This note follows a series of computed variants of an antibody Fv against a bacterial phasin domain-containing protein. Phasins are best known as proteins that coat the storage granules of polyester-producing bacteria. All structures, contacts and rankings below came from model predictions; nothing was measured in the laboratory. Residues are numbered sequentially along each chain, so the numbers may differ from standard antibody schemes.

Target sequence: MYTEFFKTFSDQTEKNFEPYIKFNKLVTKNVEVLTELQLNAIRTYSDLGLAQMKAASEIKDVTSLTSFNSQQLGVLNKLSQQMMDDSKKLQNIAKEFKDDVEKLASENLKTVTPA

Starting design, heavy and light chains: VH: QVQLTESGPGLVAPSQSLSITCTVSGFSLSYHADHWVRQPPGKGLEWLVVIHSDDDKDYNSALKSRLSISKDNSKSQVFLKMNSLQTDDTAMYYCARGRTMKYWGQGTTLTVSS VL: DIELTQSPATLSVTPGDSVSLSCRASQSVSFYLHWYQQKSHESPRLLIKYVNMRESGIPSRFSGSGSGTDFTLSINSVETEDFGMYFCQQSKSYPFTFGGGTKLEIK

Backbone model:
């Protein structure tokens, strides 16, 4: 009697927490991917910045100044492309998270609320 | 550096079971997920199974009925078991670590032959 | 399961050539597409993760591009150490899957 009551209560409690556990796993997955994106962005922008500082330190005459200036359009293009790529990945992560949360909410409605 | 080492029986008869162990050592900042991947001789790579840090598992759907995975965190070991072996299960078996499978072992060869 | 189709199956090139390897997915994998190199008698080596993020220690002659279902690994000025097998792999959904591979060999 008591054992069956506690088992039933425990089983019901586990079912009630399952959506929160699934939600936390979705959050953890997305945080891991975002962390990889952030670490790559830090490395990429730092490497670009260091390369620019090194190139600027090598300016010593009109020829090297002209070469440095002619490279700046290419540097701007690389930076713009990196920022666009990062933005697209962030948009995809946000859309995927939204879709996954809606799927999880839909599953909860089927188990908790009769249609 | 993270290092992975597979160990297994090498030769097994058909219908028997495979049991192989991956021993993991070293320090890693990567996500702690451990995978098994196999490669038949002269062929491509086939992903088999993953065990996550929270013991959650995901399987190759075609092989799920024959696969089991477990780990022993105190020994830093991951275990793969595969039942009902056939000759087409002959392959190199690798363990790999990370969400992006950055770290790989050297592999252990399994030959299934009577 | 998401199928990954790599083409061509074999590329024969001379060192110094630039090449592109294709990977096509049967359905969208978003940006969850990774590239591996495998030399003879060696384990796979992660080259590029998430389409275009080079792993540390990978030469800048390797680059990746694409999204959704169509992906490309590019090798600018192939060196002799680059010959071997190249695999794409998706991590969008389980089961994870690999492409069939592209063999890069000396002409």
């Amino acid at each position: 009697m008591y054992t069956e009551f506690f088992k039933t209560f425990s089983d019901q409690t586990e079912k009630n927490f399952e959506p929160y556990i699934k939600f936390n796993k979705l959050v953890t997955k997305n945080v891991e991917v975002l962390t990889e994106l952030q670490l790559n962005a830090i490395r990429t922008y730092s490497d670009l910045g260091l390369a620019q500082m090194k190139a600027a330190s090598e300016i010593k005459d009109v020829t090297s100044l002209t070469s440095f200036n002619s490279q700046q359009l290419g540097v701007l293009n690389k930076l713009s492309q990196q920022m666009m790529d990062d933005s697209k990945k962030l948009q995809n992560i946000a859309k995927e998270f939204k879709d996954d949360v809606e799927k999880l909410a839909s599953e909860n409605l089927k188990t908790v609320t009769p249609a | 550096q993270v290092q992975l080492t597979e160990s297994g029986p090498g030769l097994v008869a058909p219908s028997q079971s495979l049991s192989i162990t991956c021993t993991v050592s070293g320090f890693s900042l990567s996500y702690h997920a451990d995978h098994w991947v196999r490669q038949p001789p002269g062929k491509g790579l086939e992903w088999l199974v993953v065990i996550h840090s929270d013991d959650d598992k995901d399987y190759n759907s075609a092989l799920k009925s024959r696969l089991s995975i477990s780990k022993d965190n105190s020994k830093s070991q991951v275990f793969l078991k595969m039942n009902s072996l056939q000759t087409d299960d002959t392959a190199m078996y690798y363990c790999a670590r990370g969400r992006t499978m950055k770290y790989w072992g050297q592999g252990t060869t399994l030959t299934v032959s009577s | 399961d998401i199928e990954l189709t790599q083409s061509p199956a074999t590329l024969s090139v001379t060192p110094g050539d630039s090449v592109s390897l294709s990977c096509r997915a049967s359905q969208s994998v978003s940006f969850y597409l990774h590239w591996y190199q495998q030399k003879s008698h060696e384990s796979p080596r992660l080259l590029i993760k998430y389409v275009n993020m080079r792993e540390s220690g990978i030469p800048s002659r390797f680059s990746g591009s694409g999204s959704g279902t169509d992906f490309t690994l590019s090798i600018n000025s192939v060196e002799t150490e680059d010959f071997g097998m190249y695999f794409c792999q998706q991590s969008k959904s389980y089961p994870f899957t690999f492409g069939g591979g592209t063999k890069l060999e000396i002409k």

The starting design sat across helical segments of the target. On the heavy chain, Asp54 and Asp56 in CDR-H2 formed salt bridges with target Lys25, and Arg99 in CDR-H3 formed one with target Glu32. The light chain covered more ground. In CDR-L1, Phe31 lay against target Val33, Lys89, Asn92 and Ile93; Tyr32 rested on Val33 and Glu96 and hydrogen-bonded to Glu96, as did Ser30. Framework Lys49 paired with target Glu36. In CDR-L2, Tyr50 touched Glu36 and made a backbone hydrogen bond to Lys89, Asn52 hydrogen-bonded to Asp85 and Lys89, Met53 lay against Leu37, Asn40 and Lys89, and the backbone of Arg54 hydrogen-bonded to Arg43. This design was the first baseline.

### Variant 1: heavy Tyr31 and light Arg54

Carrying heavy tyrosine 31 to arginine (CDR-H1) and light arginine 54 to glutamine (CDR-L2), the binder was predicted to be about unchanged in binding relative to the baseline, which was kept. Heavy Tyr31 had only grazed target Glu32, and Arg31 made no lasting contact. Light Gln54 kept the hydrogen bond to target Arg43. That bond came from the binder's backbone, which probably explains why the side chain could be exchanged. Light Tyr50 also came to rest on target Val33.

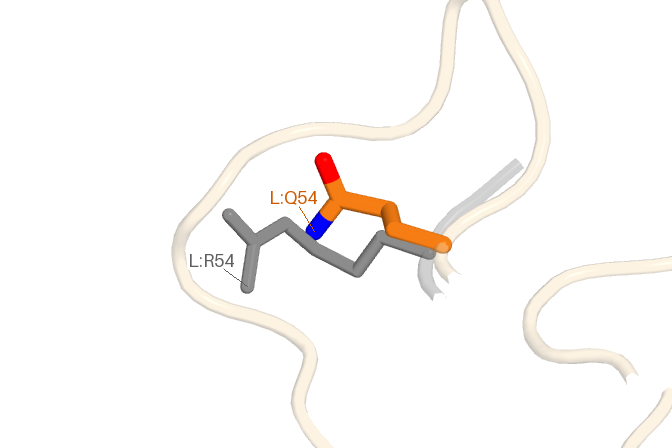
Light arginine 54 to glutamine, with the old side chain in gray and the new one in orange; target residues would be blue, but none is close enough to be drawn. The close-ups each come from a single predicted structure, whose polar contacts are dashed; the text counts only contacts that most of the models share.

### Variant 2: light Tyr32

Set against the baseline, the mutant with light tyrosine 32 to tryptophan (CDR-L1) was predicted to be worse, and the baseline stood. Tyr32 had rested on target Val33 and Glu96 and hydrogen-bonded to Glu96. Trp32 kept the hydrogen bond and the Val33 contact but exchanged its packing on Glu96 for packing on Lys29. Neighboring light Phe31 lost its contact with Lys89, while light Tyr50 gained one with Val33. The bulkier ring may have been too large for this spot.

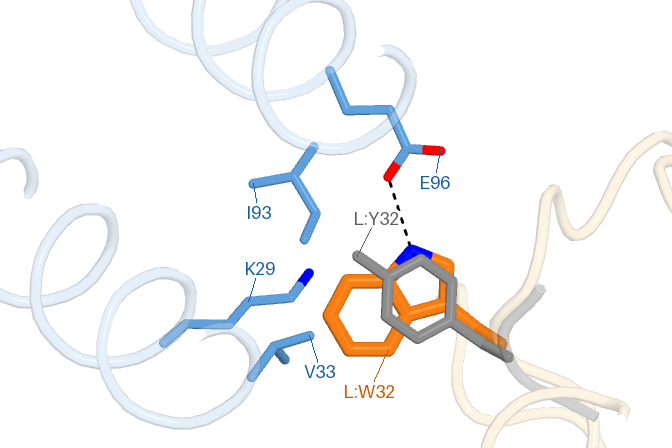
Light tyrosine 32 to tryptophan, near target Lys29, Val33, Ile93 and Glu96.

### Variant 3: heavy Tyr31

The single substitution heavy tyrosine 31 to arginine (CDR-H1) was likely a wash, and the baseline was retained. The tyrosine had made only slight contact with target Glu32, and the arginine settled into no steady contact at all. The opposite charges of arginine and glutamate might have been expected to attract, but no salt bridge was modelled. With so little contact to lose, a neutral result was unsurprising.

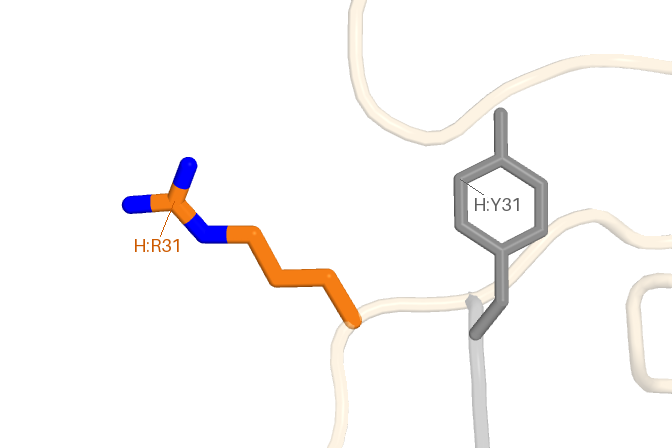
Heavy tyrosine 31 to arginine, with the old binder laid onto the new pose; no target residue is close enough to be drawn.

### Variant 4: light Phe31 and light Arg54

Carrying light phenylalanine 31 to alanine (CDR-L1) and light arginine 54 to asparagine (CDR-L2), the binder was predicted to be far worse in binding than the baseline, which stayed in place. Phe31 had spanned target Val33, Lys89, Asn92 and Ile93, and Arg54 had supplied its backbone hydrogen bond to Arg43. Neither replacement could be placed reliably by the model, so their new contacts are unknown. Alanine is far smaller than phenylalanine and could not fill the same space, a likely contributor, but the pair was not separated.

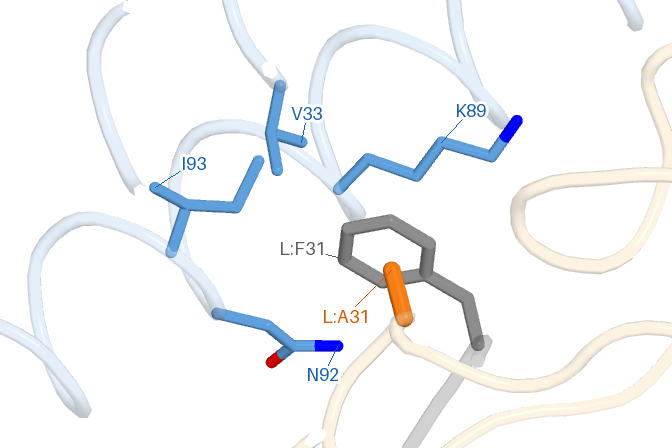
Light phenylalanine 31 to alanine, near target Val33, Lys89, Asn92 and Ile93.

### Variant 5: heavy Tyr31

Set against the baseline, the mutant with heavy tyrosine 31 to phenylalanine (CDR-H1) was predicted to be equivalent, and the baseline did not change. This substitution removed a hydroxyl group and kept the aromatic ring. The original side chain had only brushed target Glu32; Phe31 had no steady partner. Light Tyr50 gained contact with target Val33, without a visible benefit in the ranking. The hydroxyl presumably mattered little where the side chain was hardly engaged.

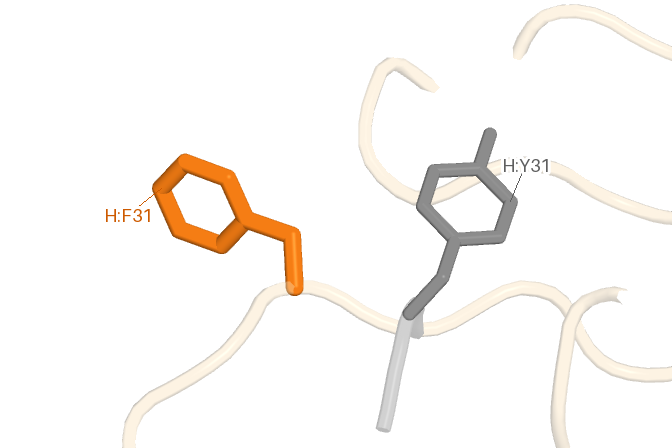
Heavy tyrosine 31 to phenylalanine, with the old binder laid onto the new pose; no target residue is close enough to be drawn.

### Variant 6: light Phe31

Light phenylalanine 31 to glutamate (CDR-L1) was likely a setback, and the baseline was kept. Glu31 did find polar partners, forming a salt bridge with target Lys89 and a hydrogen bond to Asn92 while touching both. It gave up Phe31's contacts with the greasy residues Val33 and Ile93. Around it, light Ser30 and Tyr32 lost their hydrogen bonds to Glu96, and light Asn52 lost its bond to Asp85. New contacts from light Tyr32 to Lys29, Tyr50 to Val33 and Met53 to Glu36 did not make up the difference. A charged side chain probably suited this partly hydrophobic patch poorly.

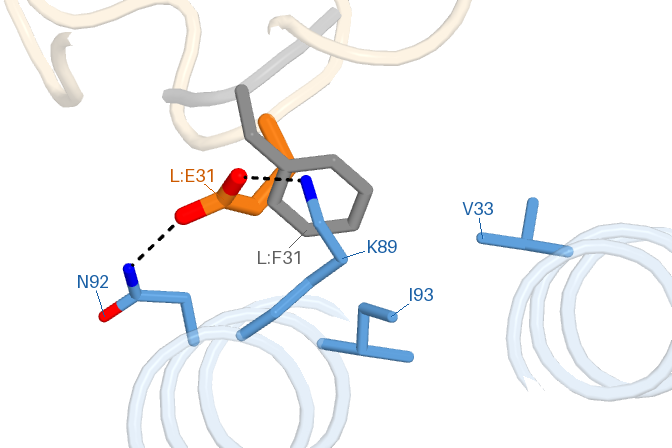
Light phenylalanine 31 to glutamate, near target Val33, Lys89, Asn92 and Ile93.

### Variant 7: heavy Ala33

Carrying heavy alanine 33 to leucine (CDR-H1), the binder was predicted to be improved in binding relative to the baseline, and it became the new baseline. Neither Ala33 nor Leu33 had a steady contact with the target. The changes appeared around it: heavy Tyr31 now rested on target Thr28, heavy Arg99 lay against Lys29, and light Tyr50 reached Val33. The benefit was therefore probably indirect, with the larger side chain altering how its neighbors met the target.

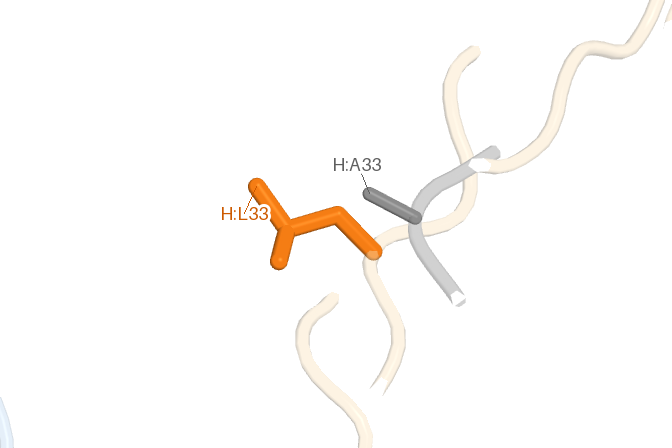
Heavy alanine 33 to leucine; no target residue is close enough to be drawn.

### Variant 8: light Phe31 and light Lys92

Set against the new baseline, the mutant with light phenylalanine 31 to tyrosine (CDR-L1) and light lysine 92 to arginine (CDR-L3) was predicted to be far worse, and was not carried forward. Tyr31 held on to target Val33, Asn92 and Ile93 but lost Lys89. Position 92 only skimmed Glu96 before and after. Light Tyr32 lost its contact with Val33, while light Met53 gained one with Glu36. The added hydroxyl may have fitted this patch badly, but these modest contact changes do not fully explain so large a drop, nor does the pair show which substitution caused it.

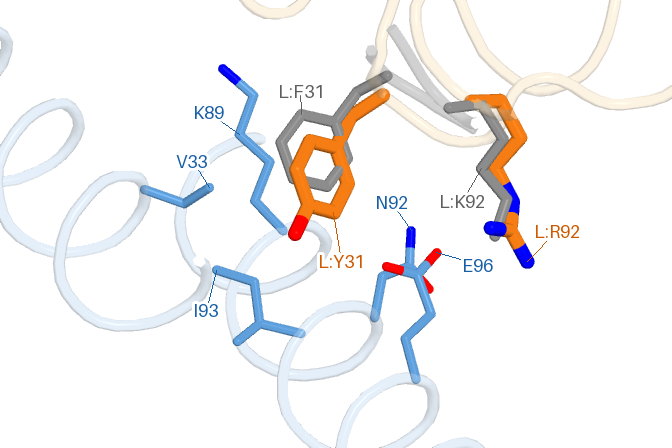
Light phenylalanine 31 to tyrosine and light lysine 92 to arginine, near target Val33, Lys89, Asn92, Ile93 and Glu96.

### Variant 9: heavy His52 and heavy Asp56

The pair heavy histidine 52 to tyrosine and heavy aspartate 56 to asparagine, both in CDR-H2, was likely an improvement, and the design carrying it became the baseline. His52 had been without a steady partner; Tyr52 lay against target Lys25. Asp56 had both touched Lys25 and formed a salt bridge with it, whereas the uncharged Asn56 kept only the touch. Heavy Asp54 also lost its salt bridge with Lys25, and heavy Asp58 gained one. Lys25 thus kept an acidic partner while gaining an aromatic neighbor, a plausible source of the benefit, although the two substitutions were not tested apart.

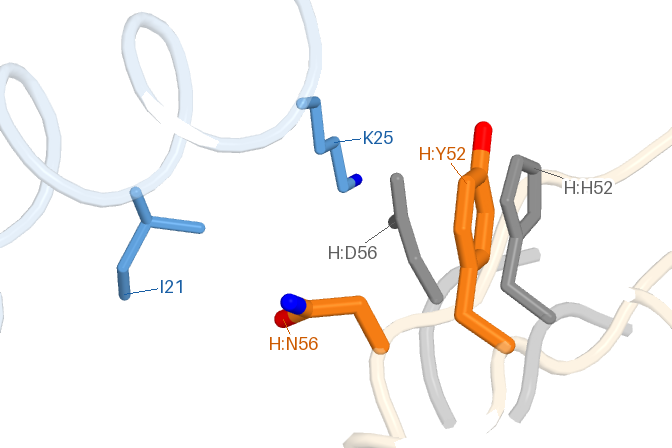
Heavy histidine 52 to tyrosine and heavy aspartate 56 to asparagine, near target Ile21 and Lys25.

### Variant 10: light Tyr94

Carrying light tyrosine 94 to phenylalanine (CDR-L3), the binder was predicted to be about unchanged in binding relative to the baseline, which was kept. Neither side chain had a steady contact with the target, and no other contact changed. Losing the hydroxyl here probably cost nothing because it faced no target partner.

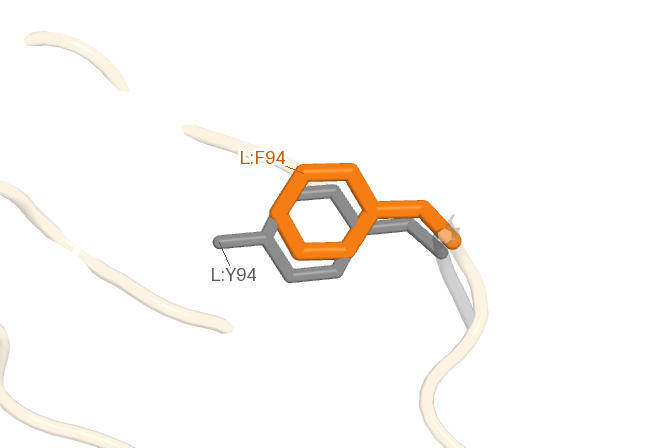
Light tyrosine 94 to phenylalanine; no target residue is close enough to be drawn.

### Variant 11: heavy Tyr31 and light Tyr32

Set against the baseline, the mutant with heavy tyrosine 31 to histidine (CDR-H1) and light tyrosine 32 to leucine (CDR-L1) was predicted to be worse, so the baseline stood. Heavy Tyr31 had rested on target Thr28, and His31 had no steady contact. Light Tyr32 had touched Lys29, Val33 and Glu96 and hydrogen-bonded to Glu96; Leu32 retained only faint contact with Lys29 and Val33. Leucine's side chain cannot hydrogen-bond, which may have contributed, but the shares of the two changes remain unknown.

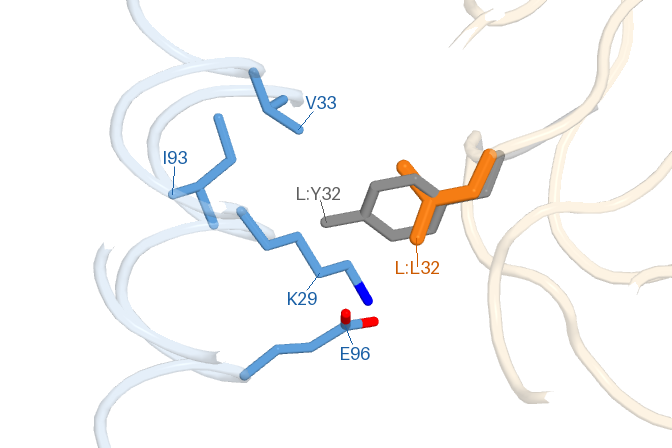
Light tyrosine 32 to leucine, near target Lys29, Val33, Ile93 and Glu96.

### Variant 12: light Lys92

Light lysine 92 to arginine (CDR-L3), tested alone, was likely a wash, and the baseline was retained. Lys92 had no steady partner. Arg92 formed a salt bridge with target Asp100 but also came close to Lys29, which carries the same positive charge. The backbone hydrogen bond from light Arg54 to target Arg43 disappeared. The attraction and repulsion may roughly have cancelled.

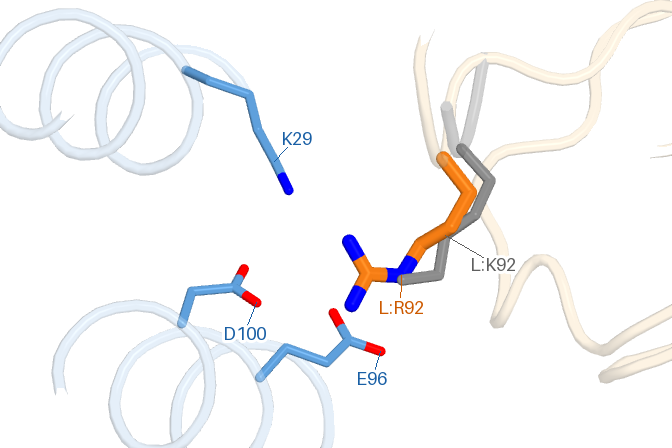
Light lysine 92 to arginine, near target Lys29, Glu96 and Asp100.

### Variant 13: heavy His32 and heavy Lys57

Carrying heavy histidine 32 to tyrosine (CDR-H1) and heavy lysine 57 to proline (CDR-H2), the binder was predicted to be about unchanged in binding relative to the baseline, which remained in use. Position 32 lacked a steady target contact with either residue, and position 57 met target Lys25 only marginally in both designs. Both sites seemed too lightly engaged for their side chains to matter much.

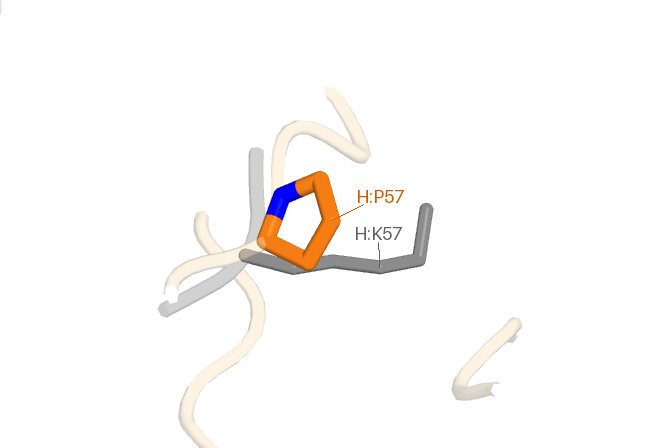
Heavy lysine 57 to proline; no target residue is close enough to be drawn.

### Variant 14: heavy Tyr52

Set against the baseline, the mutant with heavy tyrosine 52 to tryptophan (CDR-H2) was predicted to be worse, and the baseline was kept. Both aromatic side chains lay against target Lys25, and no other contact was gained or lost. The contacts therefore do not explain the decline. Tryptophan's greater bulk may have been harder to accommodate.

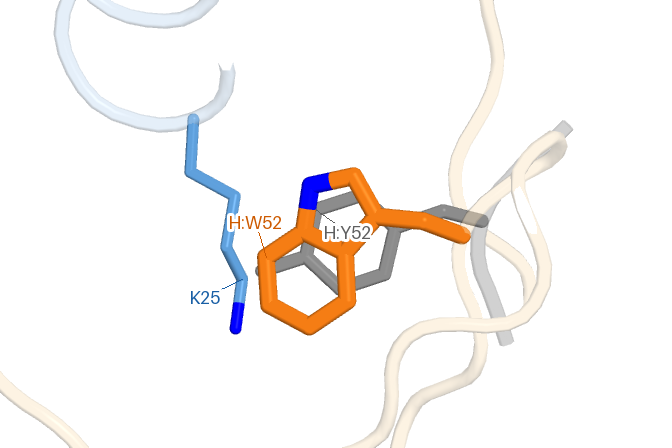
Heavy tyrosine 52 to tryptophan, near target Lys25.

### Variant 15: heavy Ser53 and light Lys92

The pair heavy serine 53 to isoleucine (CDR-H2) and light lysine 92 to arginine (CDR-L3) was likely a wash, leaving the baseline in place. Neither Ser53 nor Ile53 held a steady target contact, though nearby heavy Asn56 gained one with target Ile21. Light Arg92 again approached Lys29, a like charge, this time without a salt bridge to Asp100. The small gain and the unfavorable charge may have offset each other.

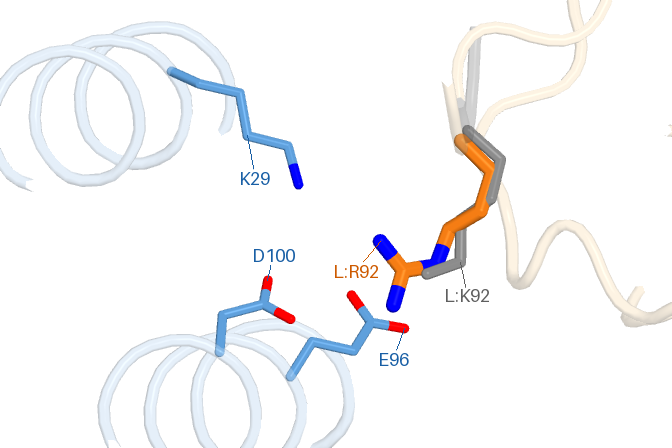
Light lysine 92 to arginine, near target Lys29, Glu96 and Asp100.

### Variant 16: heavy Tyr31 and heavy Tyr52

Carrying heavy tyrosine 31 to asparagine (CDR-H1) and heavy tyrosine 52 to histidine (CDR-H2), the binder was predicted to be impaired in binding relative to the baseline, which stood. Asn31 lost the contact with target Thr28, and His52 retained only a trace of Tyr52's contact with Lys25. Heavy Asn56 also came away from Lys25, and heavy Arg99 no longer packed against Glu32. Replacing two aromatic side chains with smaller ones probably thinned this edge of the interface, though neither loss was isolated.

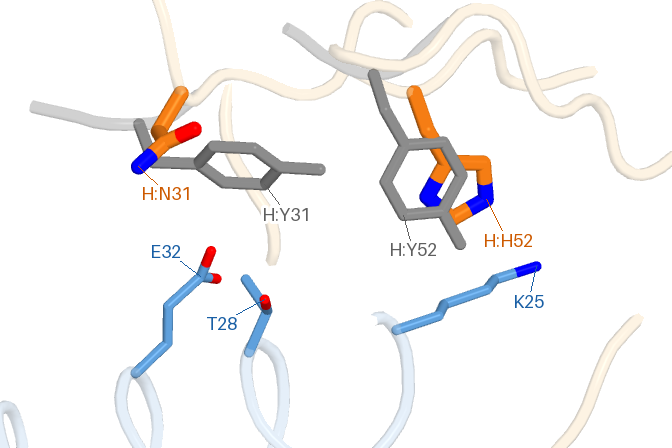
Heavy tyrosine 31 to asparagine and heavy tyrosine 52 to histidine, near target Lys25, Thr28 and Glu32.

### Variant 17: heavy Arg99

Set against the baseline, the mutant with heavy arginine 99 to leucine (CDR-H3) was predicted to be far worse, and was set aside. Arg99 had touched target Lys29 and Glu32 and formed a salt bridge with Glu32. Leu99 still lay against Glu32 but, being uncharged, could not keep the salt bridge, the likeliest reason for the drop. Heavy Tyr31 moved from Thr28 to Glu32, and light Tyr32 lost Lys29. Extra contact from heavy Asp58 to Lys25 and a backbone hydrogen bond from light Ser91 to Lys29 did not compensate.

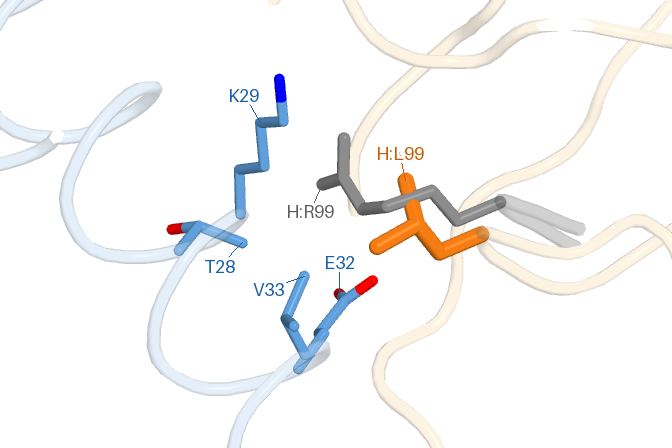
Heavy arginine 99 to leucine, near target Thr28, Lys29, Glu32 and Val33.

### Variant 18: heavy Tyr52 and light Tyr32

The pair heavy tyrosine 52 to aspartate (CDR-H2) and light tyrosine 32 to arginine (CDR-L1) was likely a large setback, and the baseline was unchanged. Asp52 had no steady contact where Tyr52 had lain against target Lys25, and heavy Asp58 lost its salt bridge with that lysine. Light Arg32 gained a salt bridge with Glu96 and a hydrogen bond to Asn30, but lost contact with Val33 and sat close to the like-charged Lys29. That repulsion may have contributed, but the two effects cannot be separated.

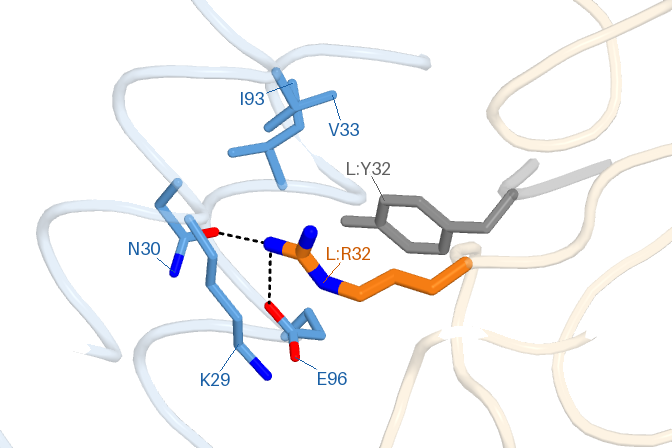
Light tyrosine 32 to arginine, near target Lys29, Asn30, Val33, Ile93 and Glu96.

### Final design

The best design was the one from variant 9. It differed from the start by heavy Leu33, Tyr52 and Asn56, and was predicted to bind better than the start, with moderate confidence in its modelled interface.

Final design, heavy and light chains: VH: QVQLTESGPGLVAPSQSLSITCTVSGFSLSYHLDHWVRQPPGKGLEWLVVIYSDDNKDYNSALKSRLSISKDNSKSQVFLKMNSLQTDDTAMYYCARGRTMKYWGQGTTLTVSS VL: DIELTQSPATLSVTPGDSVSLSCRASQSVSFYLHWYQQKSHESPRLLIKYVNMRESGIPSRFSGSGSGTDFTLSINSVETEDFGMYFCQQSKSYPFTFGGGTKLEIK

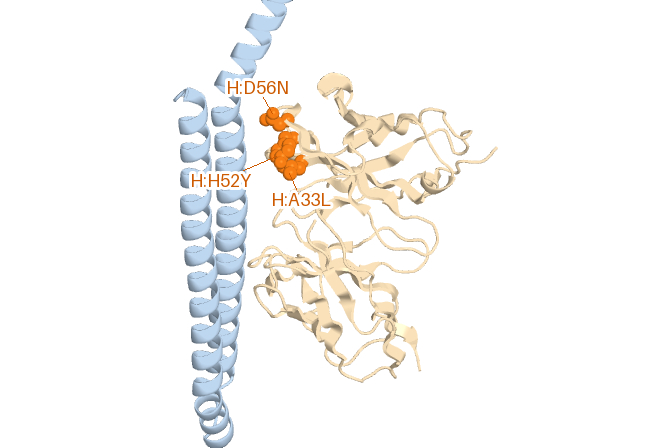
The whole final complex, with the target in pale blue, the binder in pale orange, and the changed side chains, heavy Leu33, Tyr52 and Asn56, as orange spheres.

### What this target favors in a binder

The predictions favored a light chain that keeps phenylalanine at position 31, against target Val33, Lys89, Asn92 and Ile93. Glutamate alone was worse there, and alanine and tyrosine both appeared in pairs that fell far behind. Light position 32 favored tyrosine, beside Lys29, Val33 and Glu96: tryptophan alone was worse, and leucine and arginine came in losing pairs.

On the heavy chain, the clearest requirement was arginine at position 99, facing Glu32; an uncharged leucine was strongly disfavored. Around Lys25, the best design combined Tyr52 and Asn56 with a salt bridge from Asp58. Tryptophan at 52 was worse, so aromatic character alone was not enough, while histidine and aspartate there were tested only alongside other changes. Leucine at 33 helped without touching the target, a reminder that residues behind the interface can matter.

Heavy position 31 depended on context. Arginine and phenylalanine were neutral while Tyr31 barely engaged the target; once it rested on Thr28, histidine and asparagine appeared in worse pairs, so keeping tyrosine is the cautious choice. Light positions 92 and 94 tolerated arginine and phenylalanine respectively, and the changes at heavy 32, 53 and 57 were neutral in combination. Light 54 accepted glutamine in a neutral pair, but asparagine there remains unresolved. Light Ser30, Lys49, Tyr50, Asn52 and Met53 made modelled contacts but were never varied, so their importance is untested.

In general, the predictions advise against placing charge in the patch around light Phe31, bringing extra positive charge near Lys29 without a compensating partner, or giving up the acidic contact to Lys25 and the basic contact to Glu32.